Student: What is the target, and where does the antibody sit on it?

Tutor: It is a MoaD/ThiS family protein from Thermoprotei, possibly just one domain. The site spans helical patches, neighbouring strand and loop residues, and the C-terminal tail. All structures and binding effects here are predicted by computation, not measured.

Student: The target sequence is: MRVCIKFLGNLAELLGSEVCLELSRCSSIAEVMWSLIKEKNVPVVPEHLIFLSGGKSVSPEDSICRFNELYVIRTLQGG

The starting antibody Fv is: VH: EVQLVESGGGLVQPGGSLRLSCAASGYTFTYGYNHWVRQAPGKGLEWVGYNYPYDDRTNYNEKFKGRFTISSDKSKNTAYLQMNSLRAEDTAVYYCSRGYYRGKMKYWGQGTLVTVSS VL: DIQMTQSPSSLSASVGDRVTITCRASQAIDDALAWYQQKPGKAPKLLIYSADNLATGVPSRFSGSGSGTDFTLTISSLQPEDFATYYCQEYISTPWTFGQGTKVEIK

The predicted pose of the binder on its target:
Amino acid sequence: MRVCIKFLGNLAELLGSEVCLELSRCSSIAEVMWSLIKEKNVPVVPEHLIFLSGGKSVSPEDSICRFNELYVIRTLQGG
Amino acid sequence: EVQLVESGGGLVQPGGSLRLSCAASGYTFTYGYNHWVRQAPGKGLEWVGYNYPYDDRTNYNEKFKGRFTISSDKSKNTAYLQMNSLRAEDTAVYYCSRGYYRGKMKYWGQGTLVTVSS
Amino acid sequence: DIQMTQSPSSLSASVGDRVTITCRASQAIDDALAWYQQKPGKAPKLLIYSADNLATGVPSRFSGSGSGTDFTLTISSLQPEDFATYYCQEYISTPWTFGQGTKVEIK
């Protein structure tokens, strides 16, 4: 399964503006993102990541395959 | 599906100790805040504190500082509440709750009853 | 510590009624306000976060509003499953505090 994630702000500088992945199963947004952050050694706190689809916040516990488009931003306040 | 199951409640004498457990199943234990919230019979909700397994941060309602300790074991997906020097006013149902964002309590267990009585 | 005061403490209503519950913070909390529903013998369930954001899976008849110190929860058309106790909770600063609750009863 192919999923694409779009990064905004300084996350785009660290990870690129878009990353597409081939997944063997539909993991949660959190599992995919934490694996990617760890692989790329990106210095972020999980609480500071906010996930958006269709202009609305979505839960990190949702399956990543539920969303045609997923944006990620980093905030200092958390979500 | 996220599920939280509390255990370890029961009857204890004043001055005693009790350790509550919250077994979590579902996704991503490390990334969520584990909260303890209590509710005395017929009363409202009271936040006890949290821990954050990602970096082992804790924060306590000052009312319980020194008597209660919150911890977790990531290998068992389990959060703990150690209660010492128990008093009658600590009698309550103790809930564990979980959320990805500090202060937002999205998932809750069914609670475990602690009765402090002679 | 911030005190959260709910009004009313209880109310009686019929199915189909519009119900409004208010919550006042003793100091400004921006929009850091959640609403929970609790049925007898059950754990609380998150309804609203950030004052007006509906949690996933919560029916659209629930809505929230407010910022600063004054907040409301509205149920546009009360259903049989909505008879419960409702709590507000601030999460701007620890210790996080809950309102005393509002019991919504069958008329």
């Amino acid at each position: 399964m192919r999923v694409c994630i779009k990064f905004l702000g300084n996350l785009a500088e660290l990870l690129g503006s878009e990353v597409c992945l081939e997944l063997s199963r539909c993991s949660s947004i959190a599992e995919v993102m934490w694996s990617l952050i760890k692989e790329k050694n990106v210095p972020v706190v999980p609480e500071h990541l906010i996930f958006l689809s269709g202009g609305k916040s979505v839960s990190p516990e949702d399956s990543i395959c539920r969303f045609n488009e997923l944006y990620v931003i980093r905030t200092l306040q958390g979500g | 599906e996220v599920q939280l199951v509390e255990s370890g409640g029961g009857l204890v004498q004043p001055g005693g100790s009790l350790r509550l457990s919250c077994a979590a199943s579902g996704y991503t234990f490390t990334y969520g805040y584990n909260h303890w919230v209590r509710q005395a019979p017929g009363k409202g909700l009271e936040w006890v504190g949290y821990n954050y397994p990602y970096d082992d941060r804790t924060n306590y309602n000052e009312k319980f500082k020194g008597r209660f300790t919150i911890s977790s074991d990531k290998s068992k997906n389990t959060a703990y509440l150690q209660m010492n020097s128990l008093r009658a006013e600590d009698t309550a149902v103790y809930y564990c709750s979980r959320g990805y964002y500090r202060g937002k309590m999205k998932y809750w267990g069914q609670g475990t009853l602690v009765t402090v009585s002679s | 510590d911030i005190q959260m005061t709910q009004s009313p403490s209880s109310l009686s209503a019929s199915v189909g009624d519009r119900v409004t519950i208010t919550c006042r913070a003793s100091q400004a909390i921006d929009d850091a306000l959640a609403w929970y529903q609790q049925k007898p013998g059950k754990a609380p369930k998150l309804l609203i976060y950030s004052a007006d954001n509906l949690a996933t899976g919560v029916p659209s008849r629930f809505s929230g509003s407010g910022s600063g110190t004054d907040f409301t929860l509205t149920i546009s058309s009360l259903q049989p499953e909505d008879f419960a106790t409702y709590y507000c909770q601030e999460y701007i600063s620890t210790p996080w505090t809950f309102g005393q609750g509002t019991k919504v009863e069958i008329k």

How do we refer to their residues?

Tutor: H: marks the heavy chain and L: the light chain, and target residues have no prefix. Numbering is sequential along each chain.

Student: The first design has glutamate in place of H:Tyr31, which rests on Ala30, Trp34 and Pro46, and leucine in place of H:Tyr100, which meets Ala30, Pro60 and Glu61. What happens?

Tutor: The pair is predicted to be damaging, and no reliable binding arrangement emerges. A charge against a nonpolar patch and the loss of a broad ring could both hurt, but their effects cannot be separated.

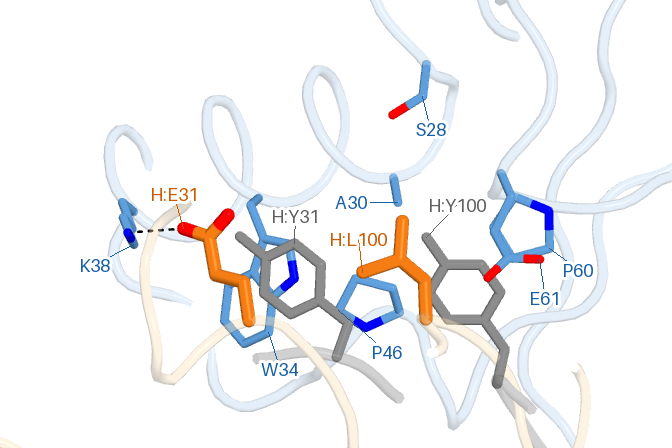
Glutamate in place of H:Tyr31 and leucine in place of H:Tyr100 near Ala30, Trp34, Pro46 and Pro60, with old side chains gray, new ones orange and target residues blue. The close-ups each come from a single predicted structure, whose polar contacts are dashed; the text counts only contacts that most of the models share.

Student: What about isoleucine in place of H:Tyr31 alone, on that same patch?

Tutor: This design is predicted to bind more tightly and becomes the working design. Isoleucine keeps Trp34 and Pro46, where a compact nonpolar group probably fits well. Elsewhere, H:Tyr100 gains a hydrogen bond to Glu31, while H:Tyr101 trades its bond to the Leu49 backbone for one to Glu61.

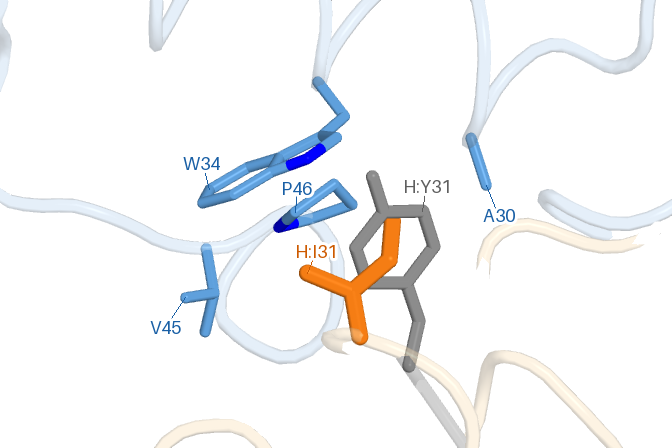
Isoleucine in place of H:Tyr31, with Ala30, Trp34, Val45 and Pro46.

Student: Next come phenylalanine in place of H:Tyr101, which hydrogen-bonds to Glu61 and the Gly79 backbone, and serine in place of L:Asp52, which forms a salt bridge with Lys56.

Tutor: Weaker binding is predicted, and the complex cannot be placed with confidence. Removing either the hydroxyl or the charge could cost a polar link.

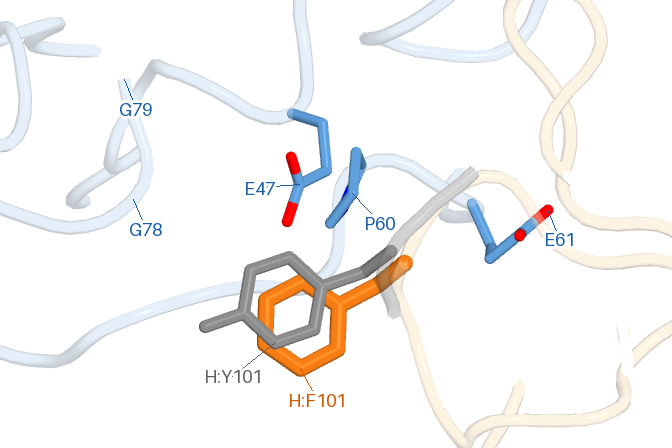
Phenylalanine in place of H:Tyr101, with Glu47, Pro60, Glu61, Gly78 and Gly79.

Student: And histidine in place of H:Tyr27, which only grazes Glu31?

Tutor: It is predicted to be tolerated, with no real gain, so the working design keeps tyrosine. Histidine also just brushes Glu31, suggesting that little depends on this contact here.

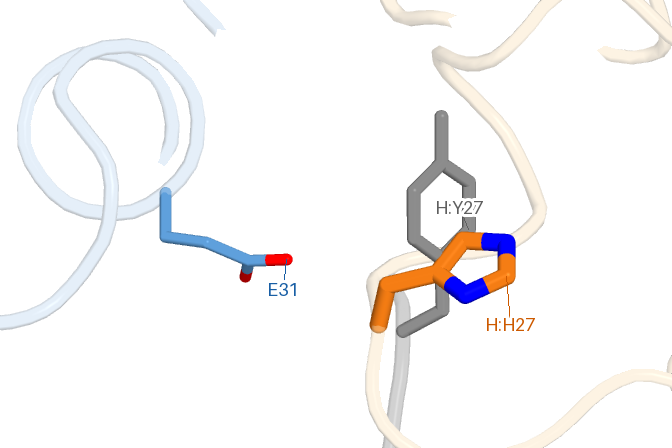
Histidine in place of H:Tyr27, with Glu31.

Student: H:Gly26 also lies at the fringe of Glu31. How does lysine fare in its place?

Tutor: Predicted binding stays about level, and the change is not kept. Lysine forms no salt bridge with Glu31, probably sitting too far out, and the backbone bond from H:Tyr101 to Glu61 is lost.

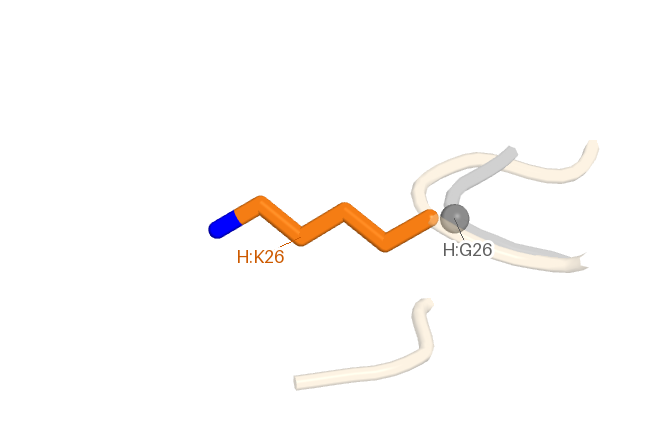
Lysine in place of H:Gly26, with no target residue near enough to draw.

Student: What about leucine in place of L:Asn53, which hydrogen-bonds to Lys56?

Tutor: This is predicted to be tolerated but no better, so asparagine stays. Leucine leans against Lys56, and L:Tyr49 picks up Asp62. The added packing may offset the missing bond.

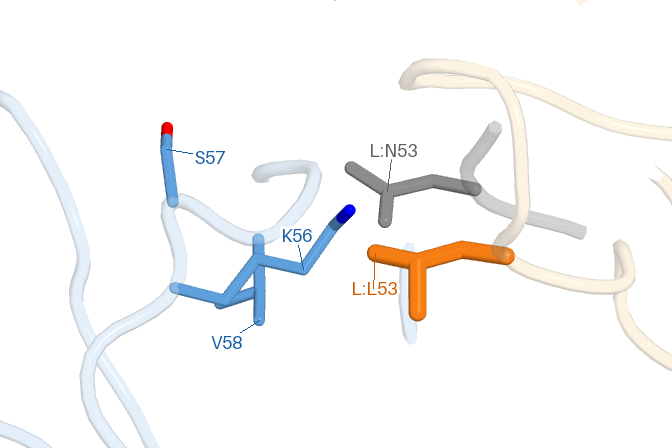
Leucine in place of L:Asn53, with Lys56, Ser57 and Val58.

Student: Now phenylalanine in place of H:Tyr54, which lies against Trp34 and Val45.

Tutor: The change is predicted to be strongly advantageous and is carried forward. The ring now covers Pro46 too, and this nonpolar patch probably suits a ring without a hydroxyl. H:Tyr100 also shifts from Glu31 toward Pro46 and Glu47, hydrogen-bonding to the Pro46 backbone.

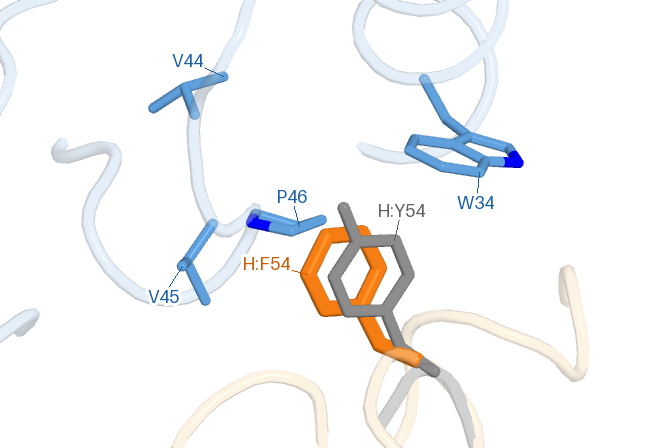
Phenylalanine in place of H:Tyr54, with Trp34, Val44, Val45 and Pro46.

Student: Suppose isoleucine goes in place of H:Tyr33, which touches and hydrogen-bonds to Glu47, and arginine in place of H:Tyr107, which rests on Glu61.

Tutor: That design is predicted to bind much more weakly, with no dependable docking. Isoleucine cannot supply the side-chain bond to Glu47, a plausible cause, though the arginine may contribute.

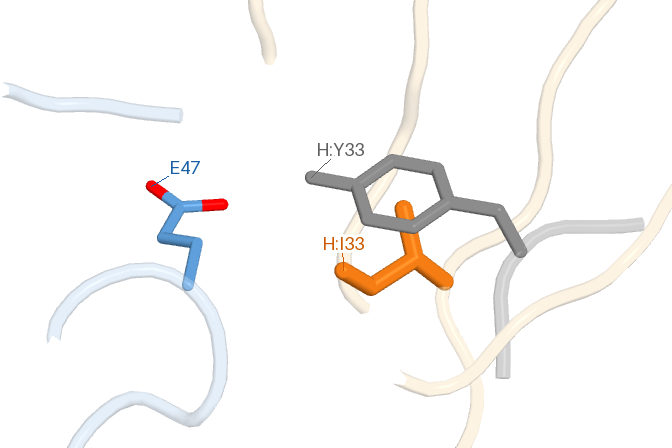
Isoleucine in place of H:Tyr33, with Glu47.

Student: H:Ile31 currently touches Ala30, Trp34 and Pro46. What does phenylalanine do in its place?

Tutor: It is predicted to be very damaging. The ring keeps Ala30 and Trp34 but misses Pro46, while H:Tyr100 loses Phe51 and its bond to Glu61, and L:Thr56 its bond to Asp62. Isoleucine has outdone both tyrosine and phenylalanine, so the spot seems to prefer a smaller, branched shape.

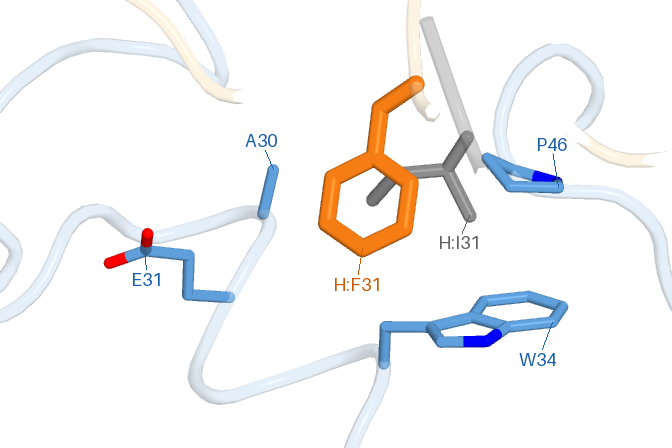
Phenylalanine in place of H:Ile31, with Ala30, Glu31, Trp34 and Pro46.

Student: What about histidine in place of H:Tyr27 in the present working design, where the tyrosine skims Glu61?

Tutor: This time tighter binding is predicted, and histidine is kept. It makes only glancing contact with Glu31, while H:Arg102 gains a salt bridge to Glu47. The benefit may be indirect and depend on H:Phe54 being present, since histidine's own contacts do not explain it.

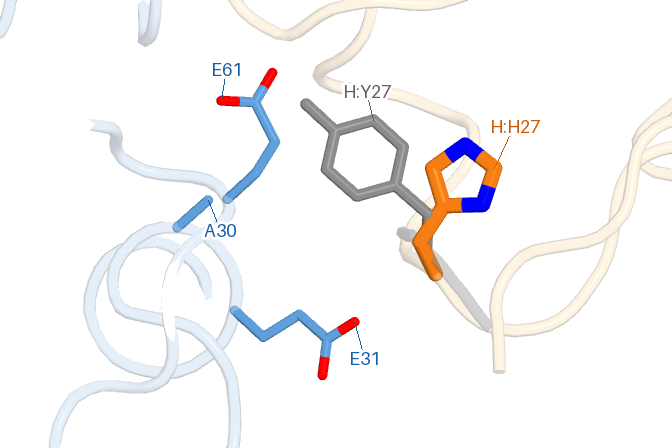
Histidine in place of H:Tyr27, with Ala30, Glu31 and Glu61.

Student: Next is tyrosine in place of H:Lys104, which hydrogen-bonds to the Gly79 backbone.

Tutor: Predicted binding becomes far weaker. Tyrosine bonds to Ser59 instead and lets go of the tail. Gly79 ends the chain shown, so a flexible, positive side chain probably suits its terminal carboxylate.

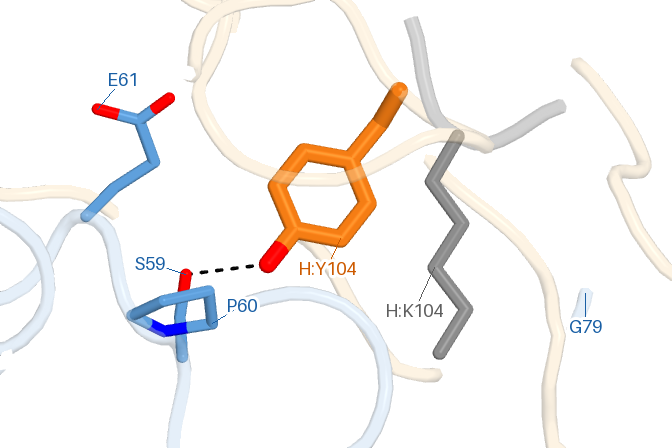
Tyrosine in place of H:Lys104, with Ser59, Pro60, Glu61 and Gly79.

Student: And tryptophan in place of H:Tyr101? The tyrosine now contacts Glu47, Ile50, Pro60, Gly78 and Gly79, and hydrogen-bonds to the Leu49 backbone.

Tutor: That is predicted to be highly damaging. Tryptophan touches only Ser59 and Pro60, and the Leu49 bond disappears, as do the backbone bonds from H:Tyr52 to Glu47 and H:Tyr100 to Pro46. The larger ring probably cannot occupy tyrosine's slot, and it lacks the hydroxyl.

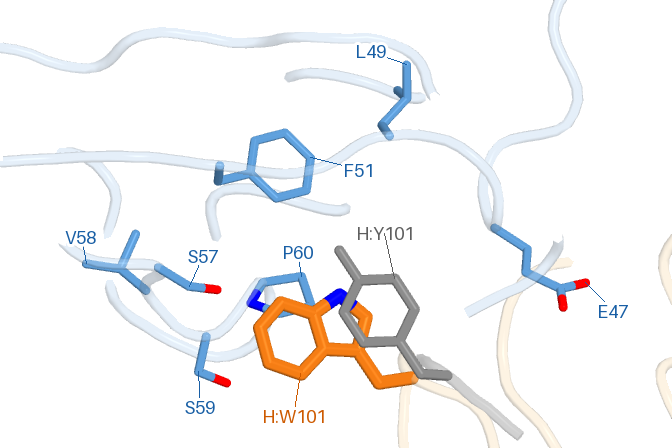
Tryptophan in place of H:Tyr101, with Glu47, Leu49, Phe51, Ser59 and Pro60.

Student: How about tryptophan in place of H:Tyr100? That tyrosine nestles among Ala30, Pro46, Glu47, Phe51 and Pro60, bonding to the Pro46 backbone and, through its own backbone, to Glu61.

Tutor: Much weaker binding is predicted. Yet tryptophan retains all those contacts, and only the salt bridge from H:Arg57 to Glu47 goes. Crowding is possible, but the contacts do not account for so large a drop.

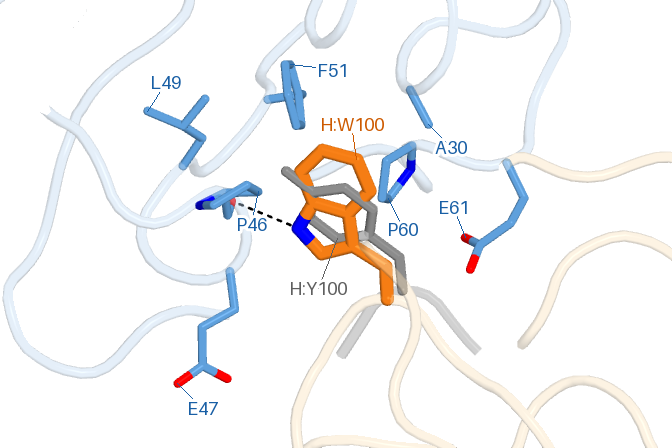
Tryptophan in place of H:Tyr100, with Ala30, Pro46, Glu47, Phe51, Pro60 and Glu61.

Student: Another design puts leucine in place of both H:Tyr107, which rests on Glu61, and the framework residue L:Tyr49, which hardly reaches Ser59.

Tutor: Together they are predicted to be advantageous, and both join the working design. Neither leucine holds a lasting contact with the target. H:His27 settles against Glu31 and H:Thr28 against Ala30 and Glu31, while H:Arg102 loses its salt bridge. Trimming the rings may let the antibody reseat, but neither change can be credited alone.

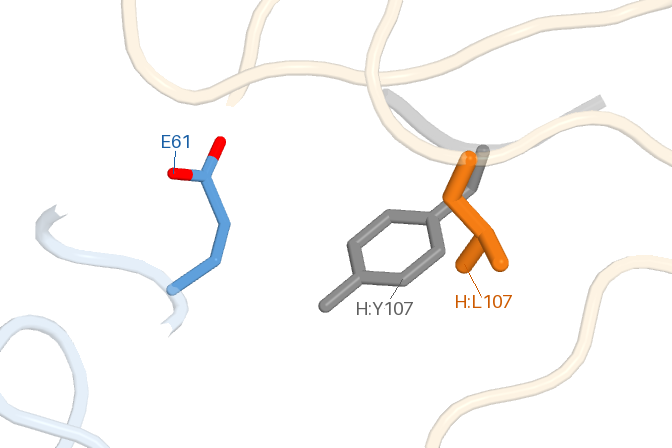
Leucine in place of H:Tyr107, with Glu61.

Student: What about isoleucine in place of H:Tyr100, whose contacts from Ala30 to Glu61 are as before?

Tutor: It is predicted to be severely damaging, leaving no trustworthy arrangement. Isoleucine probably cannot span the pocket or bond to Pro46. With tryptophan also faring poorly, the position seems to need tyrosine's particular size and shape.

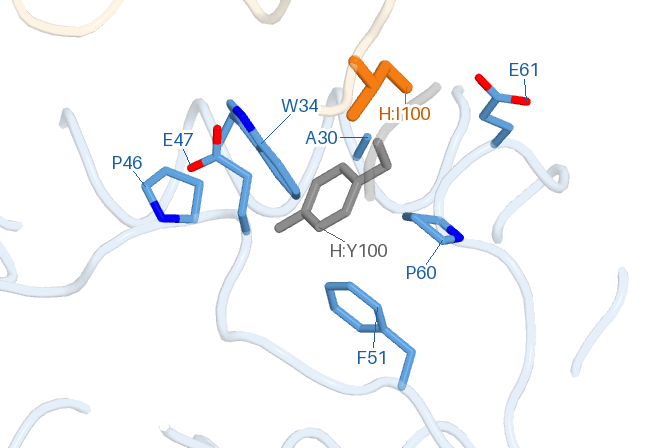
Isoleucine in place of H:Tyr100, with Ala30, Pro46, Glu47, Phe51 and Pro60.

Student: H:Tyr33 and H:Tyr52 both press on Glu47 and hydrogen-bond to it, the latter to its backbone. What happens with leucine in place of H:Tyr33 and lysine in place of H:Tyr52?

Tutor: The design is predicted to bind far more weakly, and its placement is uncertain. Lysine's charge might seem to suit glutamate, but the pair removes two rings and their hydroxyls, likely dismantling the cradle around Glu47. Their separate shares are unknown.

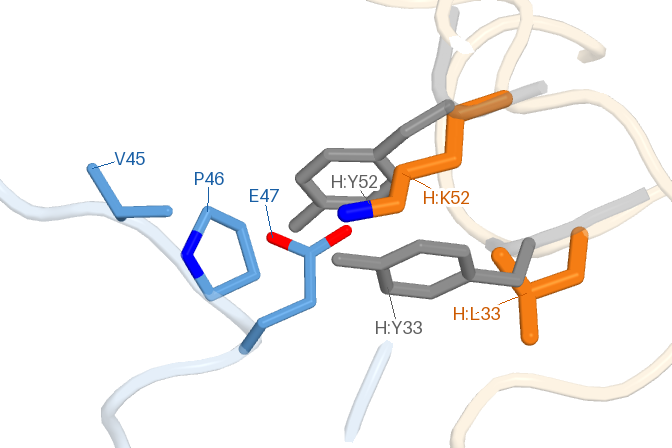
Leucine in place of H:Tyr33 and lysine in place of H:Tyr52, with Val45, Pro46 and Glu47.

Student: And tyrosine in place of H:Gly99, which has only marginal contact with Glu61?

Tutor: A large loss of binding is predicted, again without a credible docking. A ring may crowd the interface or distort the loop that presents H:Tyr100 and H:Tyr101.

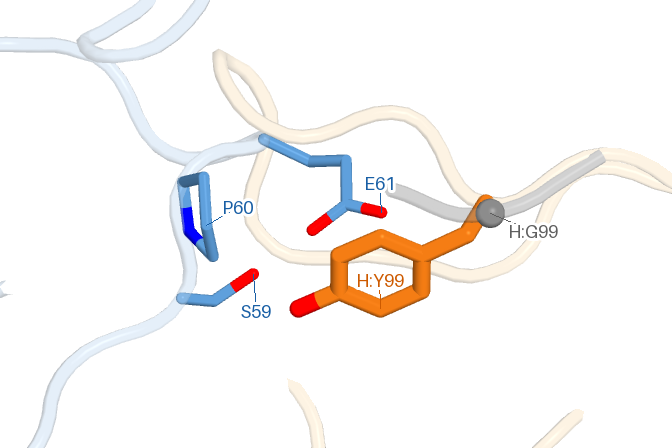
Tyrosine in place of H:Gly99, laid onto the earlier design's pose, with Ser59, Pro60 and Glu61.

Student: Which design comes out best overall?

Tutor: The one with H:His27, H:Ile31, H:Phe54, H:Leu107 and L:Leu49. It is predicted to bind far more tightly than the start, with a confidently modelled interface.

Its sequence is: VH: EVQLVESGGGLVQPGGSLRLSCAASGHTFTIGYNHWVRQAPGKGLEWVGYNYPFDDRTNYNEKFKGRFTISSDKSKNTAYLQMNSLRAEDTAVYYCSRGYYRGKMKLWGQGTLVTVSS VL: DIQMTQSPSSLSASVGDRVTITCRASQAIDDALAWYQQKPGKAPKLLILSADNLATGVPSRFSGSGSGTDFTLTISSLQPEDFATYYCQEYISTPWTFGQGTKVEIK

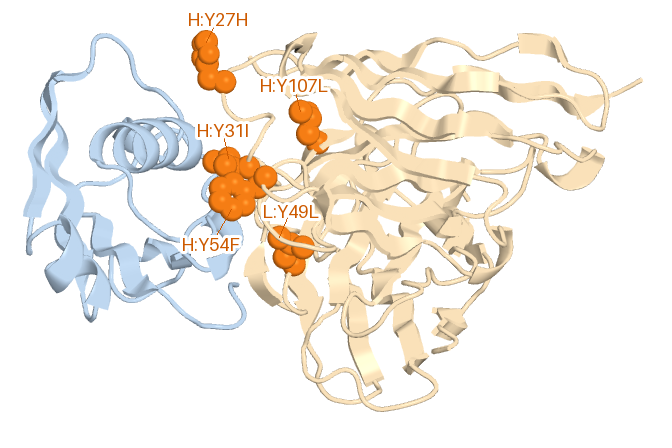
The whole final complex, with the target pale blue, the binder pale orange and side chains that differ from the start as orange spheres.

Student: So what does this target want from a binder?

Tutor: The predictions favor nonpolar cover around Trp34 and Pro46, from compact H:Ile31 and the plain ring of H:Phe54. They favor tyrosines at H:100 and H:101, combining packing with hydrogen bonds to the Pro46 and Leu49 backbones. Glu47 is held by H:Tyr33, H:Tyr52 and H:Arg57, though the evidence for those tyrosines comes from paired changes. H:Lys104 suits the tail, while H:His27 and the paired leucines help at the edge, perhaps indirectly.

They argue against an aromatic ring at H:31, H:99 or H:104, tryptophan at H:100 or H:101, and aliphatic replacements for the tyrosines at H:33 and H:100.